# Nanobody contacts on a bacterial FMN reductase-like domain

A helical phenylalanine, grouped with isoleucines, an alanine and a glutamate, marks this site on a bacterial NADPH-dependent FMN reductase-like domain-containing protein. All structures and binding effects here were computed, and only experiments could confirm them.

Target sequence: MQKIEILIGSPRKRGNTFSLAEMLIQNLDKEKTISDTTYLYDFEIKPCNDCRACKKGKMECVIDDDMKEICQRLENSDIIIIGTPIYWFGPSAKTKLMLDRFRPYFANKKLAGKMASLLLPSGTGKPDCDLTIEMFKRSFEALGIKYIGAVTAKAFDIGEAGKDKNAIASIVELSAQIN

Starting nanobody: EVQLLESGGGLVQAGDSLRLSCAASGRTFSLNYMGWFRQAPGKEREFVAAINLGFGSTYYADSVKGRFTISRDNAKNTVYLQMNSLKPEDTAIYYCAAGTSWDYLVGDSSGGKSYWGQGTQVTVSS

The two are predicted to dock like this:
């Protein structure tokens, strides 16, 4: 049973980011996969304060907030799905807060060997996503995480991601890689 | 911290229906699954049904498929177990359970938290 952690970085619980995640889940083999969801905007994630404590000792972040629970979920997964709307060519603020808090994983390598992909709704679709994709690809490489692709969708208004034929095809391809 | 409050148990005759309810309160945004387990006298606790709180996927033990339906109220952090065509073999204490991951709900204790209600008695007479 492959364990999938789906991180929803949208402030909207039922927006296009959720719709892409739902489409993915509907294409997964329920007998071979199990999926858990974390709505990042429900969790308290303080910014990294550059204290560098995670470079020594236990190689863990010393900030006592909800990132501890998110870390447990990531570490227990086989596949990490990061969904975020594109705001100003980057991820949502909450998604970036989470990414900044991955700093201990550079030292302790607890996410190394896992697979990751992205679900990226945006106003104009794929052209808006290139910088965000590159940022995540480099982040994953630094952490030893295997990037297995991104789903981009042209989705300005709620509901539009489900109508993007290219996004639908990309969901099917991604699901085939997960099985 | 999450608290679970069960209701709806009772004594019924074979063929009857019952509806169990379980309301979650506290830090409910962290939950991914809610469901039901049961324990008959002298037997181990067994899985009955569960629902994914995000995407609504449902899971059932083979012994209850087609007779029991798990559902949830989107607004109230409440799950229901509709138990139709009850049999004497369904007699048990029914426990509501919730977990932050599937593994904690179904007995693999790595990486998450699980929460349990107090149990509610269901007795099905011949």

Numbering is sequential along each chain, without an antibody scheme. Every mutation was made in the nanobody, and each mutant was compared with the template, the best design up to that point.

## CDR1 and CDR2 along the target's strand

The mutant p.Phe29Pro+p.Gly111Asp was predicted to be harmless, leaving the template unchanged. In CDR1, Phe29 had packed against target Asp42 and Phe43, whereas proline made no lasting contact, nor did Asp111 in CDR3. Nanobody Arg27 also lost its salt bridges, though a new backbone hydrogen bond from Thr100 to target Arg73 may have compensated.

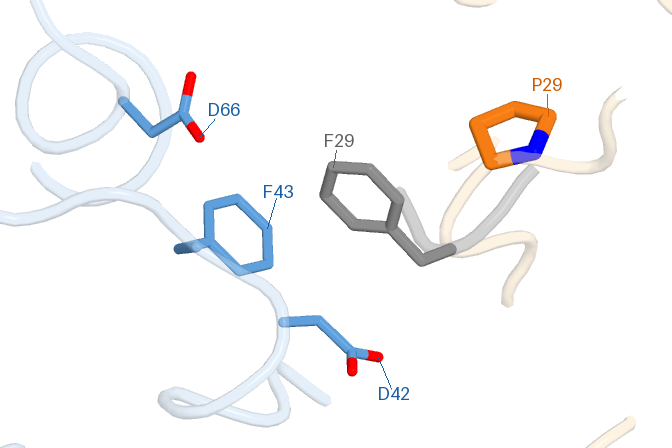
p.Phe29Pro near target Asp42, Phe43 and Asp66, with the old side chain gray, the new one orange and target residues blue. Here and below, any dashes link polar atoms that lie close in one sampled model; only those that persist from model to model count as bonds in the text.

With p.Tyr33Phe+p.Gly54Asn, predicted binding hardly moved, and the template stayed. Lacking a hydroxyl, Phe33 still packed on target Ile34 but gave up tyrosine's hydrogen bonds to Asp36 and the Ser35 backbone. In CDR2, Asn54 added packing on target Thr37 and Tyr39 and a hydrogen bond to the latter, so the changes may have cancelled.

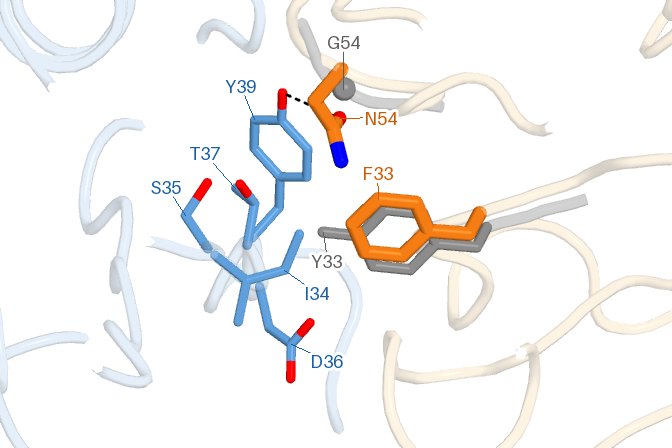
p.Tyr33Phe+p.Gly54Asn beside target Ile34, Ser35, Asp36, Thr37 and Tyr39.

p.Asn32Arg+p.Asn52Leu gave a large predicted loss. The asparagines had hydrogen-bonded to the target's strand backbone, Asn32 at Thr37 and Asn52 at Ser35. Arginine is much longer and leucine's side chain cannot hydrogen-bond, but the mutant could not be placed reliably, so these explanations remained inferences.

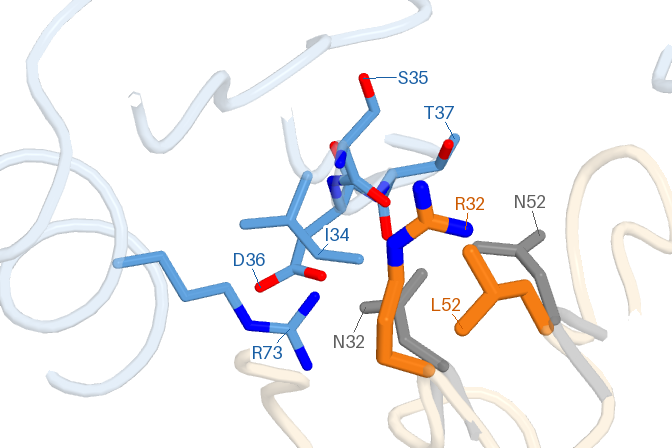
p.Asn32Arg+p.Asn52Leu laid onto the template's pose near target Ser35, Asp36 and Thr37.

For p.Ser30Phe+p.Ser110Thr, the prediction was no real change, and neither mutation was kept. Phe30 retained the backbone hydrogen bond to target Arg73 and added packing on Phe43 and Glu69. Against that, Thr110 lost serine's backbone bond to target Asn76, and the nanobody's Arg27 and Tyr33 released target Glu69 and Asp36, respectively.

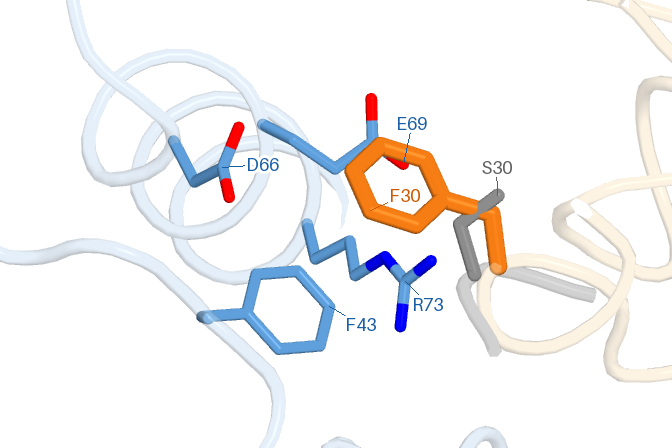
p.Ser30Phe among target Phe43, Asp66, Glu69 and Arg73.

## The helical patch and the strand beside it

p.Phe29Val+p.Phe55Ala was predicted to bind far more weakly, and no dependable pose emerged. Phe55 in CDR2 had packed against target Ile6, Phe18, Ala21, Glu22 and Ile25, a largely nonpolar patch that alanine's methyl could scarcely cover. Since the earlier mutant with Pro29 had been tolerated, position 55 was the likelier cause.

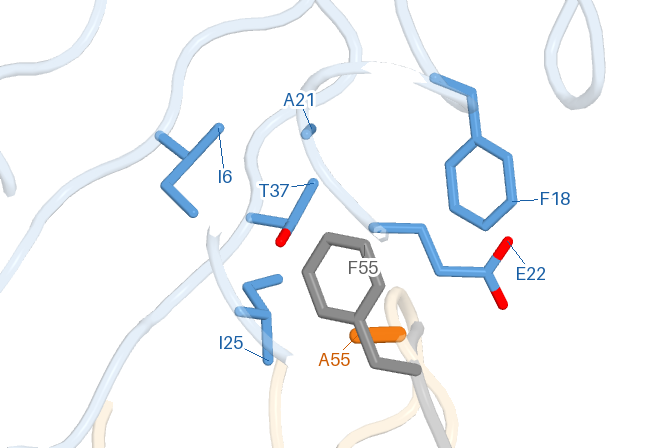
p.Phe55Ala facing target Ile6, Phe18, Ala21, Glu22 and Ile25.

p.Asn52Gly+p.Phe55His badly underperformed in silico, and its placement was uncertain. Glycine removed the amide that had bonded to the target's Ser35 backbone. Histidine kept a ring at position 55, but a smaller, more polar one that probably suited the hydrophobic patch poorly. Either change could have been responsible.

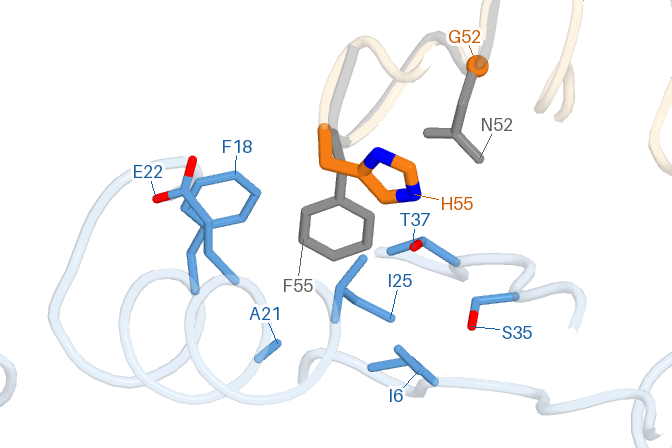
p.Asn52Gly+p.Phe55His overlaid on the template's pose near target Phe18, Ile25 and Ser35.

A large predicted loss followed p.Arg27Gly+p.Tyr33His, with no trustworthy model of the complex. Arg27 had formed salt bridges with target Asp66 and Glu69, although these had already lapsed in a tolerated mutant. Histidine may have covered target Ile34 less well than tyrosine, or glycine may have loosened CDR1.

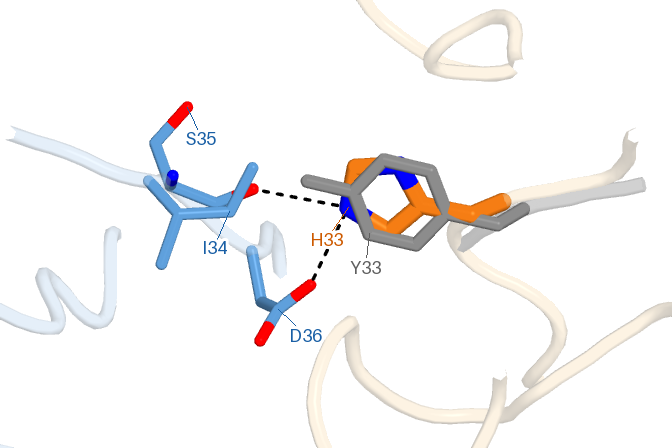
p.Tyr33His next to target Ile34, Ser35 and Asp36.

p.Tyr33Trp+p.Ser101Thr outperformed the template in silico and replaced it. Trp33 kept the packing on target Ile34 and the hydrogen bond to Asp36, while losing the bond to Ser35. In CDR3, Ser101 had only grazed Asp36, but threonine, with its extra methyl, packed on target Asp36 and Arg73. Fuller coverage of the strand plausibly helped, though neither mutation was tested alone.

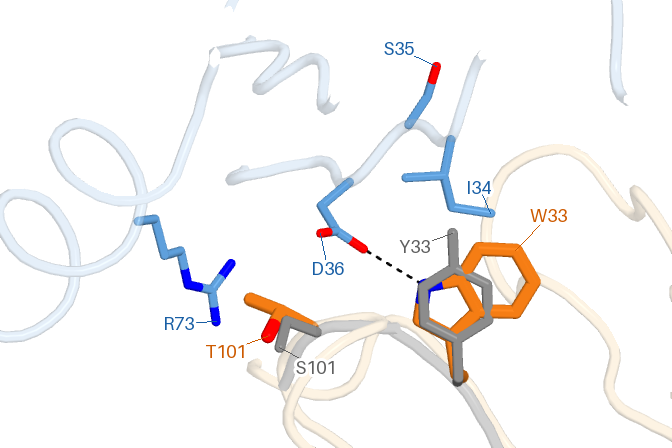
p.Tyr33Trp+p.Ser101Thr with target Ile34, Ser35, Asp36 and Arg73.

## Around target Lys30 and Glu69

p.Ser30Asn+p.Ser57Thr brought a predicted gain and became the template. Asn30 kept the backbone bond to target Arg73, while its longer side chain packed on Phe43 and hydrogen-bonded to Glu69. Ser57 in CDR2 had merely brushed target Ile25, whereas Thr57 packed on Lys30. Nanobody Tyr59 gained a bond to the target's Thr33 backbone, and together these additions apparently outweighed the loss of Arg27's salt bridges.

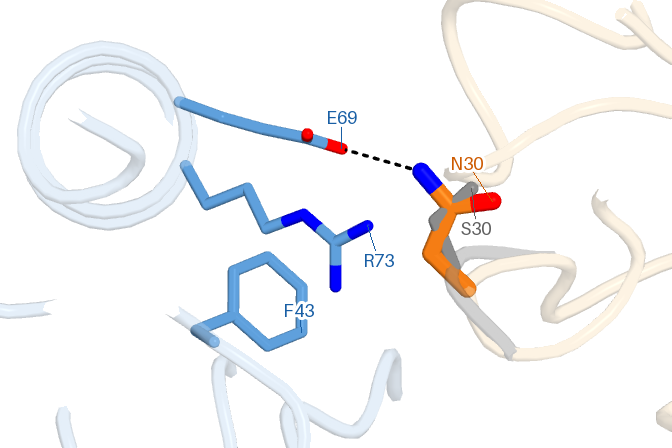
p.Ser30Asn beside target Phe43, Glu69 and Arg73.

p.Tyr59Thr+p.Thr100Asp was predicted to destabilize the complex severely, and its pose was unresolved. Tyr59 in CDR2 had packed on target Lys30 and Ile34 and bonded to the backbone of Lys30 and Thr33, a span probably beyond threonine. In CDR3, Thr100 had lightly touched target Glu69 and Arg73, so aspartate might also have met a like charge.

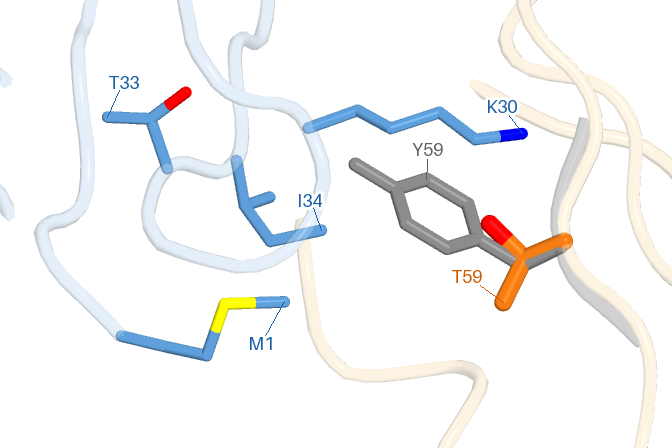
p.Tyr59Thr laid onto the template's pose by target Met1, Lys30, Thr33 and Ile34.

p.Asn30Arg+p.Asn32Trp was predicted to be very harmful and yielded no credible binding arrangement. Asn32 had packed on target Asp36 and Thr37 while bonding to the strand backbone, a close fit that bulky tryptophan may have disrupted. Arg30 also replaced the amide that had bonded to target Glu69, so the cause stayed ambiguous.

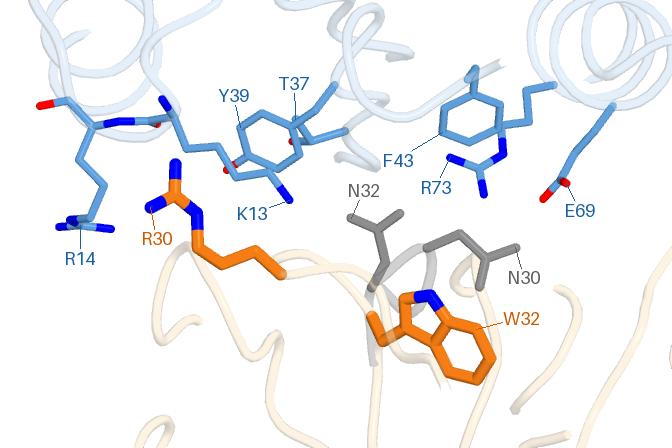
p.Asn30Arg+p.Asn32Trp superposed on the template's pose near target Thr37, Tyr39, Phe43 and Glu69.

p.Asn30Arg+p.Thr101Pro was predicted to bind much more weakly. Arg30 formed salt bridges with target Asp66 and Glu69 but lost asparagine's packing on Phe43. Pro101 packed on target Ile34 instead of Asp36 and Arg73. Nearby, nanobody Trp102 gained packing but lost its backbone bond to target Asp36, and Asp103 lost its salt bridge to target Lys3. Proline may therefore have distorted CDR3, though arginine was not cleared.

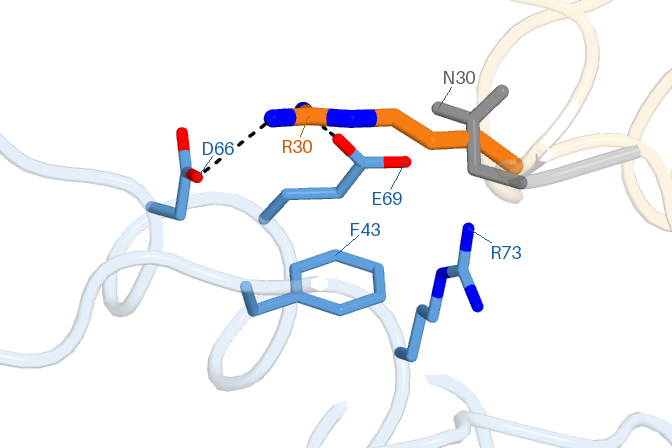
p.Asn30Arg among target Phe43, Asp66, Glu69 and Arg73.

## Target Tyr39, Phe43 and Lys3

p.Gly54Ser was predicted to be helpful and was carried into the template. Glycine had made only glancing contact with target Arg14 and Phe18. Serine hydrogen-bonded to Tyr39 and, through the backbone, to Arg14, while nanobody Thr100 gained a backbone bond to target Arg73. This lone mutation suggested that a small polar group suited the spot. Asn54 had also reached Tyr39, but its partner mutation may have masked any benefit.

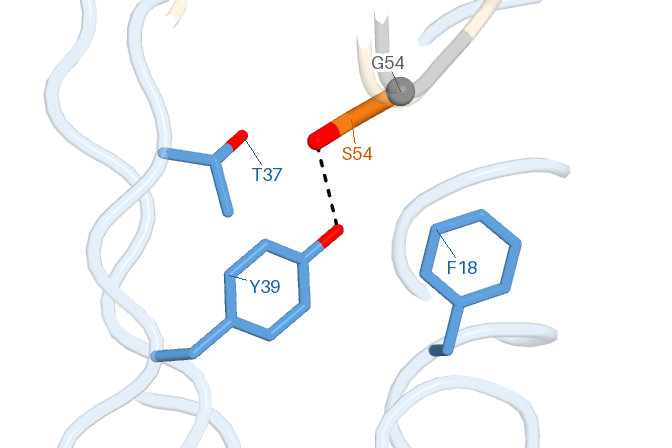
p.Gly54Ser near target Phe18, Thr37 and Tyr39.

p.Asn30Ser+p.Val106Ile made little difference in silico, so the template was retained. Ser30 kept the backbone bond to target Arg73 but not asparagine's contacts with Phe43 and Glu69. Nanobody Arg27 recovered its salt bridges, perhaps compensating, while Thr100 lost its bond to Arg73. Neither valine nor isoleucine at CDR3 position 106 engaged the target consistently.

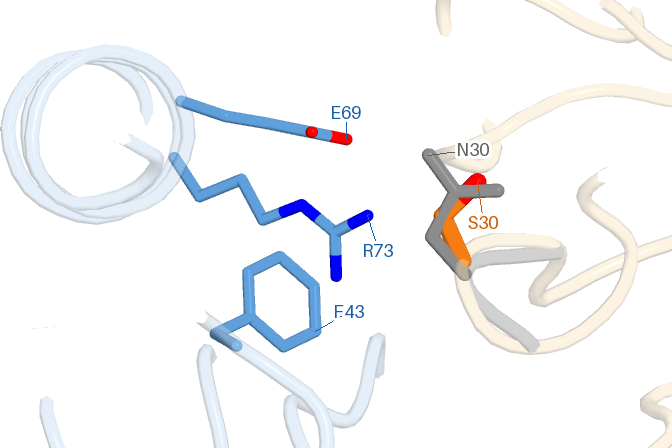
p.Asn30Ser beside target Phe43, Glu69 and Arg73.

For p.Phe55Pro+p.Asp103Ser, the predicted loss was large. Pro55 still met target Glu22 and Ile25 but no longer Ile6, Phe18 or Ala21, and neighboring Ser54 lost its bond to target Tyr39. Ser103 reduced the salt bridge with target Lys3 to a hydrogen bond. Both nonpolar burial and charge pairing were diminished, and either could have mattered.

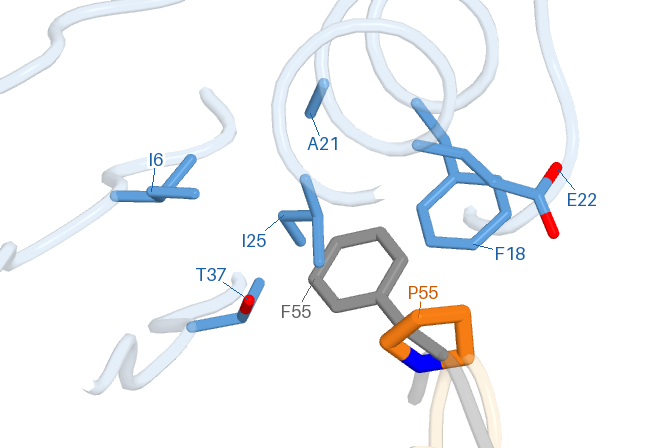
p.Phe55Pro facing target Ile6, Phe18, Ala21, Glu22 and Ile25.

p.Asn52Glu+p.Asp103Glu underperformed in silico and was dropped. Glu52 only skimmed target Ser35 and Thr37, losing asparagine's backbone hydrogen bond, which a carboxylate cannot donate. Glu103 preserved the salt bridge to target Lys3 but not the packing against it. Position 52 seemed the likelier cause, and contacts gained elsewhere did not make up the difference.

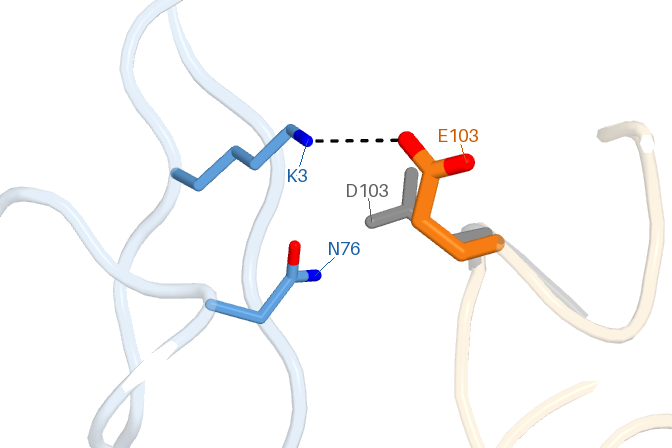
p.Asp103Glu with target Lys3 and Asn76.

## The complete interface

The best design carried p.Ser30Asn+p.Tyr33Trp+p.Gly54Ser+p.Ser57Thr+p.Ser101Thr. It was predicted to bind far more tightly than the starting nanobody, with a confidently modelled interface.

Final nanobody: EVQLLESGGGLVQAGDSLRLSCAASGRTFNLNWMGWFRQAPGKEREFVAAINLSFGTTYYADSVKGRFTISRDNAKNTVYLQMNSLKPEDTAIYYCAAGTTWDYLVGDSSGGKSYWGQGTQVTVSS

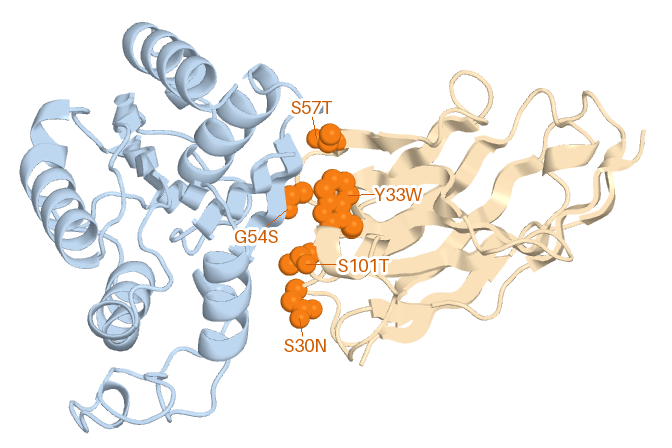
The final complex, with the target pale blue, the nanobody pale orange and side chains that differ from the start as orange spheres.

The predictions favored a large hydrophobic ring, Phe55, on the target's Phe18 patch, and short amides, Asn32 and Asn52, bonding to the strand backbone. They also favored large aromatics, Trp33 and Tyr59, against target Ile34, and an acidic Asp103 opposite target Lys3. Small polar residues filled out the contact, with Ser54 at target Tyr39, Thr57 at Lys30 and Thr101 at Asp36 and Arg73. Only Ser54 was tested alone.

Position 30 accepted serine, asparagine or phenylalanine, and Arg27's salt bridges appeared dispensable. The changes to avoid, judging from paired mutations with predicted losses, were smaller or more polar residues at 55, replacement of either strand-binding asparagine, histidine at 33, a short side chain at 59, arginine at 30 and proline at 101.